Biochemist: The target is a thioesterase from Alphaproteobacteria: MNLFFRFLRIFLPAFFTKKRTGLMDVHTVRSSVWIGDQDPLGHMTNSRYSSFTDLGTMNYMGRTGALMTYRKRGWSPIIQHESITFYRMMKFPQKFELTTQLVGWADCYICFRHQFHSKGKLIAESRMVARLVGRGRKKVDTQMALEAMGLNLESPQLSQRYLDAIADLQAKDAARNAERST

The starting minibinder is: QELTLEEALERLLRALREFAAASAGGEDAEEGGERFMRSFFEAVEIAEDASEEERERVVERIRREMERLEQ

Predicted structure:
């Protein structure tokens, strides 16, 4: 069974659960390493971690109702940056927990932290920056978008690593727009 | 004009089965994926108005179908 259908078991129900969760809650997906997740050296391949962080993000958007709220307004969330730090390796049949947490927002960006834990040990951590894009590729202010979800808080302070990623994305976006003007 | 939640779920699960079959070796897997995604968003939208009890039944139905597809 391919990875998409394996992940459907987790994310498809998240859109139908009986209770929506809070936007600032920590969301957990539990899974285990399959033999097909491993590289030839017998450990979960690095690229598979990003597949799971995508799953965690989809689970978050389903359980919070964020995806449908944004879709109704013509907003599309697009991942623009993800960095992953690997502290330990995992192998078949090791069980793990993947957590997803909204850690802040600024401009048109929404920032998540994903963490992999197994038996209480931190395995890997992801810093993910997504962008909201509206109709006609217009920027969508993330404070406004989260207020549409009922959040009435200012963003928590983002760590410098997120701020640096956002600044880089803003600079590249500005350069791209300047090219189109010529 | 409006689908019931049960009708929307049936359409979603049918589209899922067709997409799974096409993914196994068909040239129309892209079309199957598009139909699945449309049915998915339709069902989710209808489910927003559903009771907690109805949602629990939907989740259980989805889990059973996913187990069936594992064969």
């Amino acid at each position: 069974m391919n990875l998409f259908f394996r992940f459907l078991r987790i994310f498809l129900p998240a859109f139908f659960t009986k209770k929506r969760t809070g936007l600032m809650d920590v969301h957990t997906v539990r899974s285990s390493v399959w033999i097909g997740d491993q590289d030839p050296l017998g450990h979960m391949t690095n690229s598979r971690y990003s597949s799971f962080t995508d799953l965690g993000t989809m689970n978050y958007m389903g359980r919070t109702g964020a995806l449908m709220t944004y879709r109704k307004r013509g907003w599309s969330p697009i991942i623009q940056h993800e960095s992953i730090t690997f502290y330990r390796m995992m192998k078949f049949p090791q069980k793990f927990e993947l957590t997803t947490q909204l850690v802040g927002w600024a401009d048109c960006y929404i920032c998540f932290r994903h963490q992999f834990h197994s038996k209480g040990k931190l395995i890997a951590e992801s810093r993910m920056v997504a962008r909201l894009v509206g109709r006609g590729r217009k920027k969508v202010d993330t404070q406004m978008a989260l207020e549409a979800m009922g959040l009435n808080l200012e963003s928590p302070q983002l760590s410098q690593r997120y701020l640096d990623a956002i600044a880089d994305l803003q600079a590249k976006d500005a350069a791209r727009n300047a090219e189109r003007s010529t | 004009q409006e689908l019931t939640l049960e009708e929307a779920l049936e359409r979603l699960l049918r589209a899922l089965r067709e997409f799974a079959a096409a993914s196994a070796g068909g040239e129309d897997a892209e079309e199957g994926g598009e139909r699945f995604m449309r049915s998915f968003f339709e069902a989710v939208e209808i489910a927003e108005d559903a009771s907690e009890e109805e949602r629990e039944r939907v989740v259980e139905r989805i889990r059973r179908e996913m187990e069936r597809l594992e064969q």

Structural biologist: All structures and binding outcomes here are predictions, with no measurements behind them.

Biochemist: What does the binder mutation Val59Ala do?

Structural biologist: It underperforms the starting design in silico. Val59, on helix 3, rests against the target's Pro13 and Phe16, while alanine reaches only Phe16. The smaller side chain probably leaves this patch less well covered. The starting design remains the current lead.

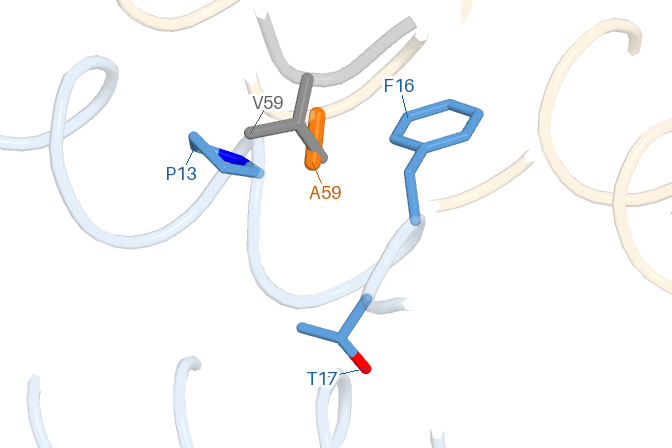
Val59Ala, with the old side chain gray, the new one orange, and target Pro13, Phe16 and Thr17 blue. Dashes in these pictures mark polar contacts in a single prediction; a bond that most other predictions lack is treated as absent in the text.

Biochemist: And Ala43Trp, on helix 2?

Structural biologist: That is expected to hurt. Both residues meet target Phe16. The binder gains contacts with target Phe4 and Phe11, but its Leu12, Ser23 and Val44 lose theirs with target Phe16, Phe5 and Phe15, respectively. The bulky ring may shift how the helices sit.

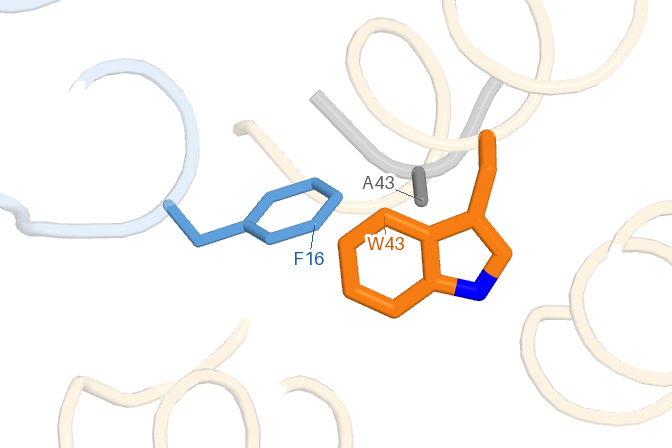
Ala43Trp beside target Phe16.

Biochemist: What about reversing a charge with Glu48Arg?

Structural biologist: This candidate underperforms in silico. Glu48, on helix 2, forms salt bridges with target Arg20 and Lys72. Arginine gives those up and puts a positive charge near Lys72. Binder Glu45 picks up a bridge to that lysine, apparently without making up the loss.

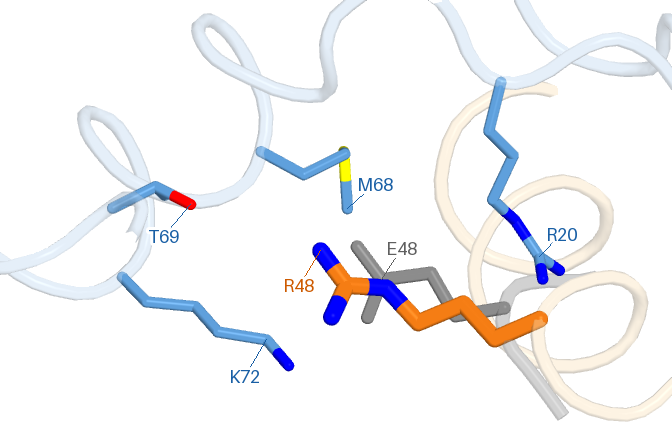
Glu48Arg with target Arg20, Met68, Thr69 and Lys72.

Biochemist: How does Glu67Gln fare?

Structural biologist: It comes out about level with the current lead. Either side chain at this helix 3 position only grazes target Arg9, so the charge probably contributes little in this pose.

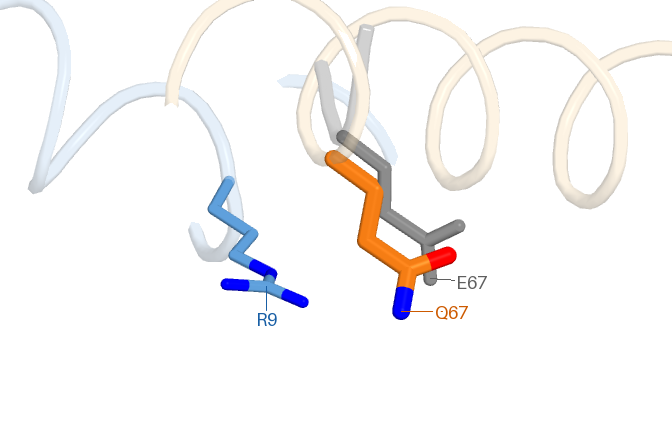
Glu67Gln near target Arg9.

Biochemist: What happens with Val59Arg?

Structural biologist: The prediction hardly moves, and valine stays. Arginine keeps target Phe16 and trades Pro13 for Thr17. Its long hydrocarbon stem may supply the coverage that alanine lacks.

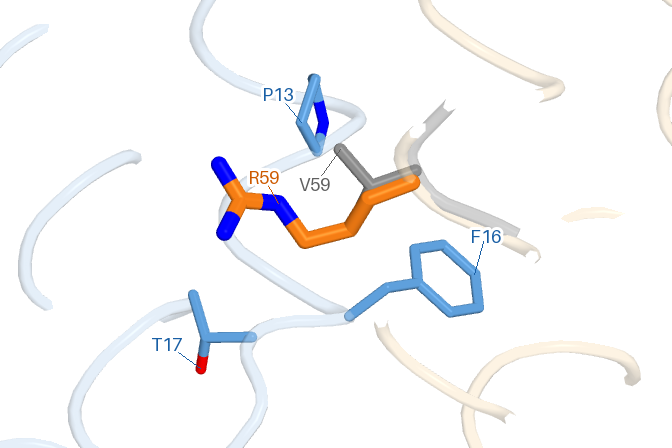
Val59Arg with target Pro13, Phe16 and Thr17.

Biochemist: And Arg55Glu, also on helix 3?

Structural biologist: The mutation is expected to hurt. Both residues lie against target Phe16, Thr17 and Lys18, while a hydrogen bond to the target backbone moves from Thr17 to Lys18. Such similar contacts don't readily explain the decline.

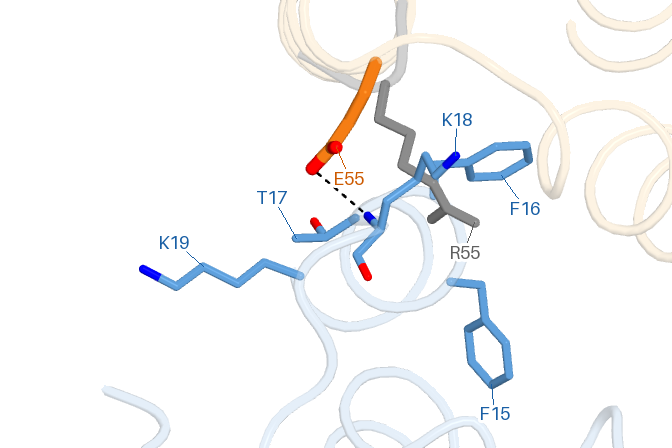
Arg55Glu alongside target residues Phe15 through Lys19.

Biochemist: What does Phe41Trp do on helix 2?

Structural biologist: It makes little predicted difference. Tryptophan touches target Leu67, Met68 and Arg71 just as phenylalanine does, suggesting room for a larger ring but no reward for it.

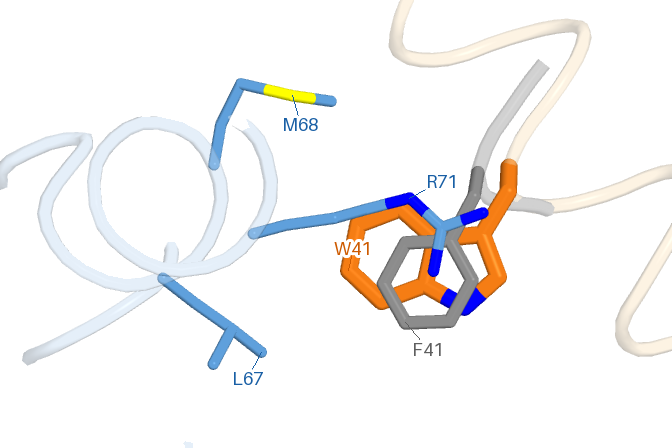
Phe41Trp with target Leu67, Met68 and Arg71.

Biochemist: How about Ile62Glu?

Structural biologist: It underperforms badly in silico. Ile62, on helix 3, nestles against target Leu12, Pro13 and Phe16. With glutamate, the binder cannot be placed reliably, so there are no new contacts to interpret. A likely cause is the cost of burying a charge against nonpolar residues.

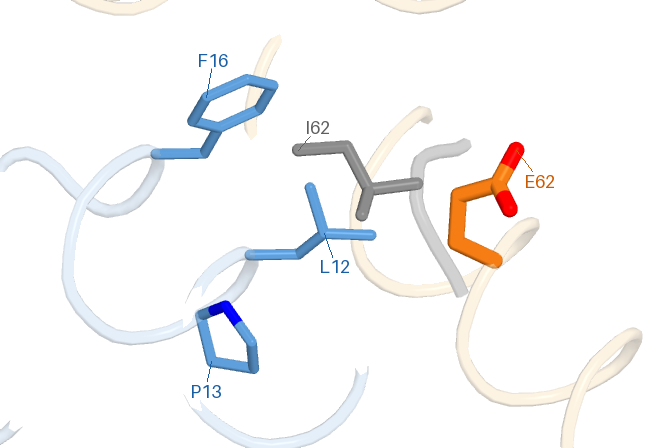
Ile62Glu with target Leu12, Pro13 and Phe16.

Biochemist: And Phe40Met?

Structural biologist: This candidate roughly matches the current lead. Phe40, on helix 2, contacts target Leu12 and Phe15, and methionine retains only Leu12. Binder Phe36 now reaches that leucine too, which may compensate.

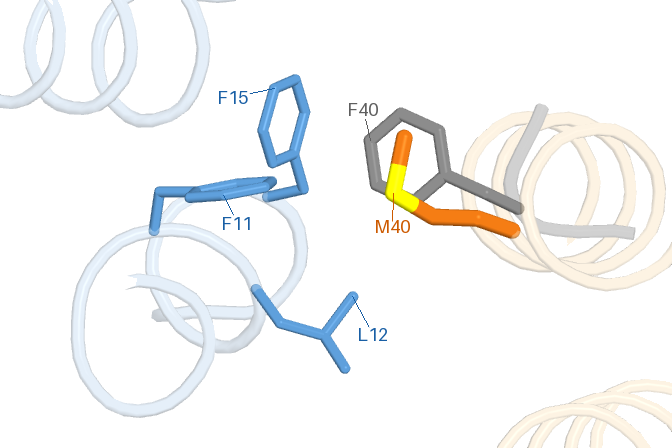
Phe40Met with target Phe11, Leu12 and Phe15.

Biochemist: What does Leu16His do on helix 1?

Structural biologist: It is expected to hurt considerably. Leucine leans on target Phe5, and histidine touches both Phe5 and Leu8. Despite that wider reach, a polar ring is probably a poor match for such oily neighbours.

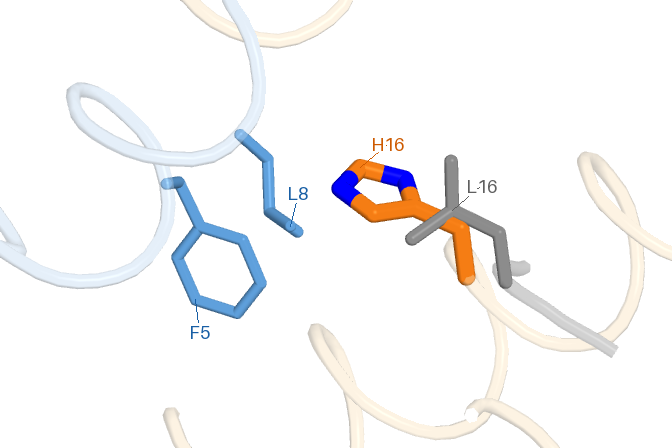
Leu16His beside target Phe5 and Leu8.

Biochemist: How does Val44Lys compare?

Structural biologist: In silico it underperforms by a wide margin. Val44, on helix 2, sits among target Phe15, Phe16 and Met68. Lysine hydrogen-bonds to the Phe15 backbone, but loses Phe16 and brings its charge close to target Arg20. Binder Arg55 also loses its hydrogen bond to target Thr17. Repulsion and disrupted packing plausibly both contribute.

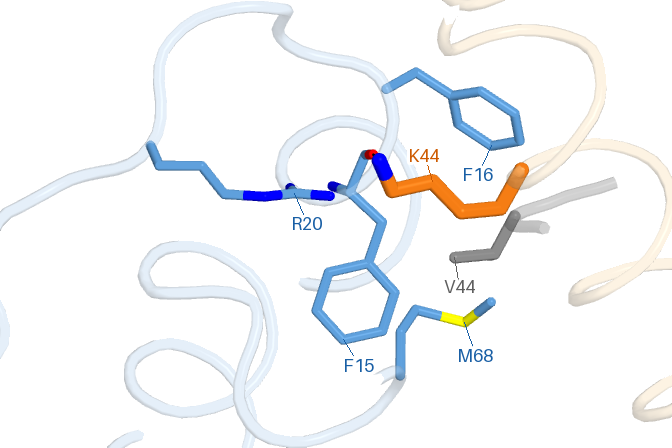
Val44Lys with target Phe15, Phe16, Arg20 and Met68.

Biochemist: What about Val59Trp?

Structural biologist: This one is expected to hurt. Tryptophan keeps target Pro13 but swaps Phe16 for Leu12, and contacts along binder helix 1 rearrange. Taken with alanine and arginine, this suggests that position 59 should reach Phe16 while also covering some adjacent surface.

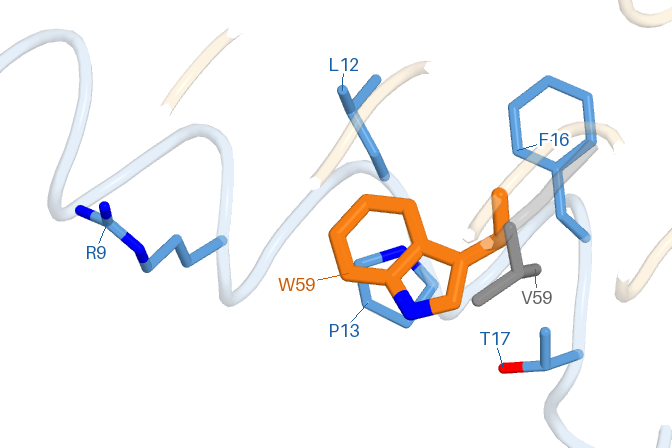
Val59Trp, with the old binder laid onto the new pose, near target Leu12, Pro13 and Phe16.

Biochemist: And Phe36Tyr, on helix 2?

Structural biologist: The predicted outcome is essentially unchanged, so the starting design is still the current lead. Phenylalanine contacts target Phe4 and Leu8, whereas tyrosine only skims Leu8, Phe11 and Leu12. Binder Leu16 takes up contact with target Phe4 and Leu8, perhaps offsetting the loss.

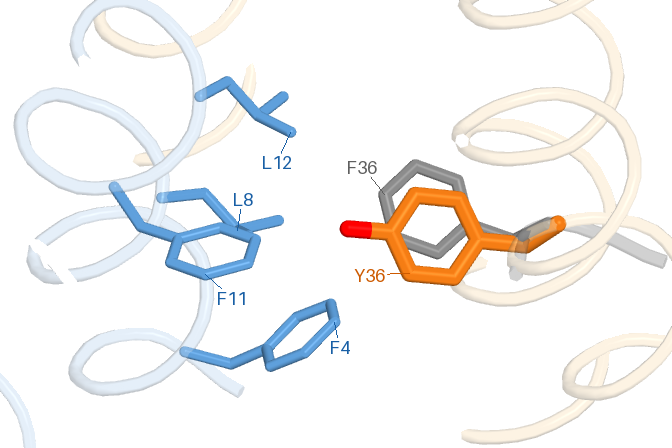
Phe36Tyr with target Phe4, Leu8, Phe11 and Leu12.

Biochemist: What does Met66Ala do?

Structural biologist: It outperforms the starting design in silico and becomes the current lead. Methionine, on helix 3, lies against target Leu8 and Arg9, while alanine meets Phe5. Binder Phe40 gains target Phe11 and Phe16, and binder Leu16 moves from target Phe5 to Phe4, although other helix 1 contacts disappear. Removing bulk may let the binder settle differently against the target's aromatic rings.

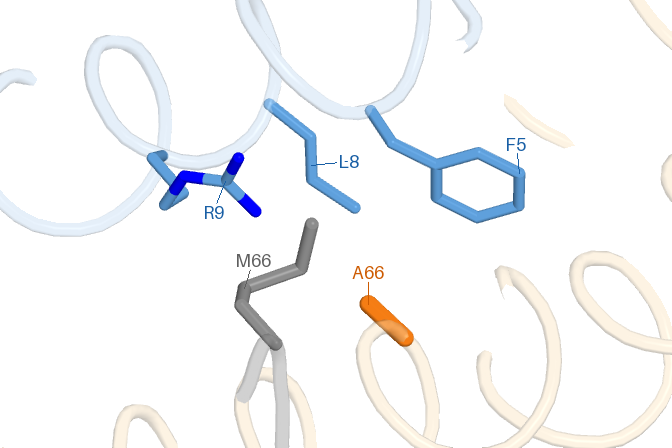
Met66Ala with target Phe5, Leu8 and Arg9.

Biochemist: With Ala66 in place, how does Ile62Val fare?

Structural biologist: It is expected to help, and this candidate takes over as the current lead. In the Ala66 design, isoleucine touches target Leu12 and Phe16. Valine keeps only Leu12, while binder Arg55 gains contact with Phe16. Unlike glutamate, valine keeps the position nonpolar, and its smaller size may ease the fit.

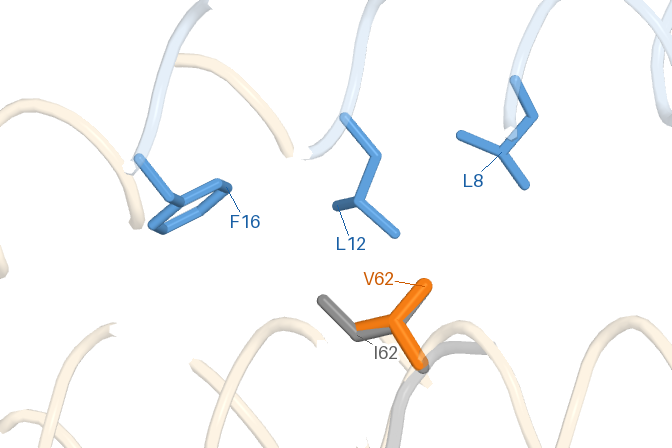
Ile62Val with target Leu8, Leu12 and Phe16.

Biochemist: And adding Ala20Val, on helix 1?

Structural biologist: No appreciable change is predicted, so alanine stays. Valine turns a glancing contact with target Phe5 into a fuller one, which apparently adds little.

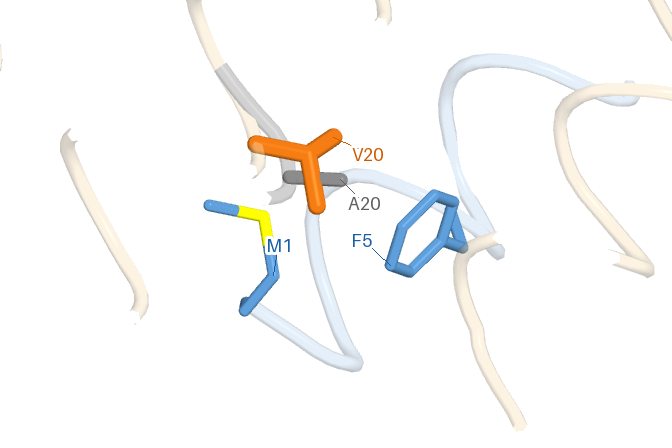
Ala20Val near target Met1 and Phe5.

Biochemist: Which design is best overall?

Structural biologist: Met66Ala+Ile62Val, which far outperforms the start in silico and has a confidently modelled interface. Its sequence is: QELTLEEALERLLRALREFAAASAGGEDAEEGGERFMRSFFEAVEIAEDASEEERERVVERVRREAERLEQ

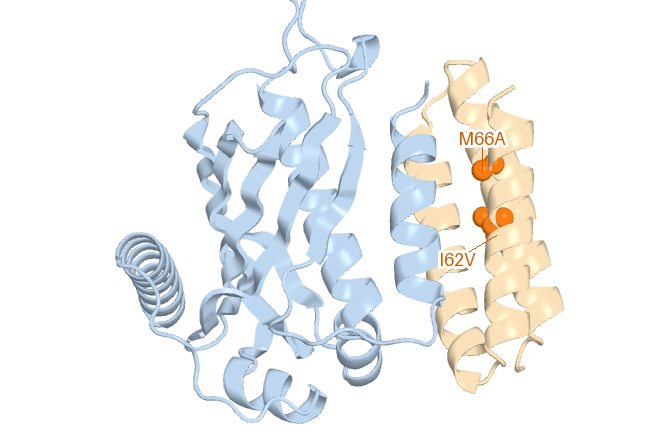
The final complex, with the target pale blue, the binder pale orange, and the Met66Ala+Ile62Val side chains as orange spheres.

Biochemist: What does this target want from a binder?

Structural biologist: The predictions favor a nonpolar face covering the target's Phe4, Phe5, Leu8, Phe11, Leu12, Phe15 and Phe16, and extending to Leu67 and Met68. On binder helix 2, Phe36, Phe40 and Phe41 supply large side chains, with tyrosine, methionine and tryptophan tolerated, respectively. Beside them, position 43 does better small and position 44 nonpolar. On helix 1, position 16 favors leucine over polar histidine.

On helix 3, compact side chains are preferred: valine at 62, alanine at 66, and valine at 59, where arginine also serves. Around this core, the predictions favor keeping binder Glu48 opposite target Lys72 and binder Arg55 beside target Phe16 and Lys18. Binder Glu67 and Glu70 form salt bridges with target Arg9 in the final model, though no candidate tests their value in that pose.

The mutations to avoid most are those that put polar or charged groups at binder positions 16, 44 and 62. The predictions also disfavor charge reversals at 48 and 55, tryptophan at 43 or 59, and trimming 59 to alanine.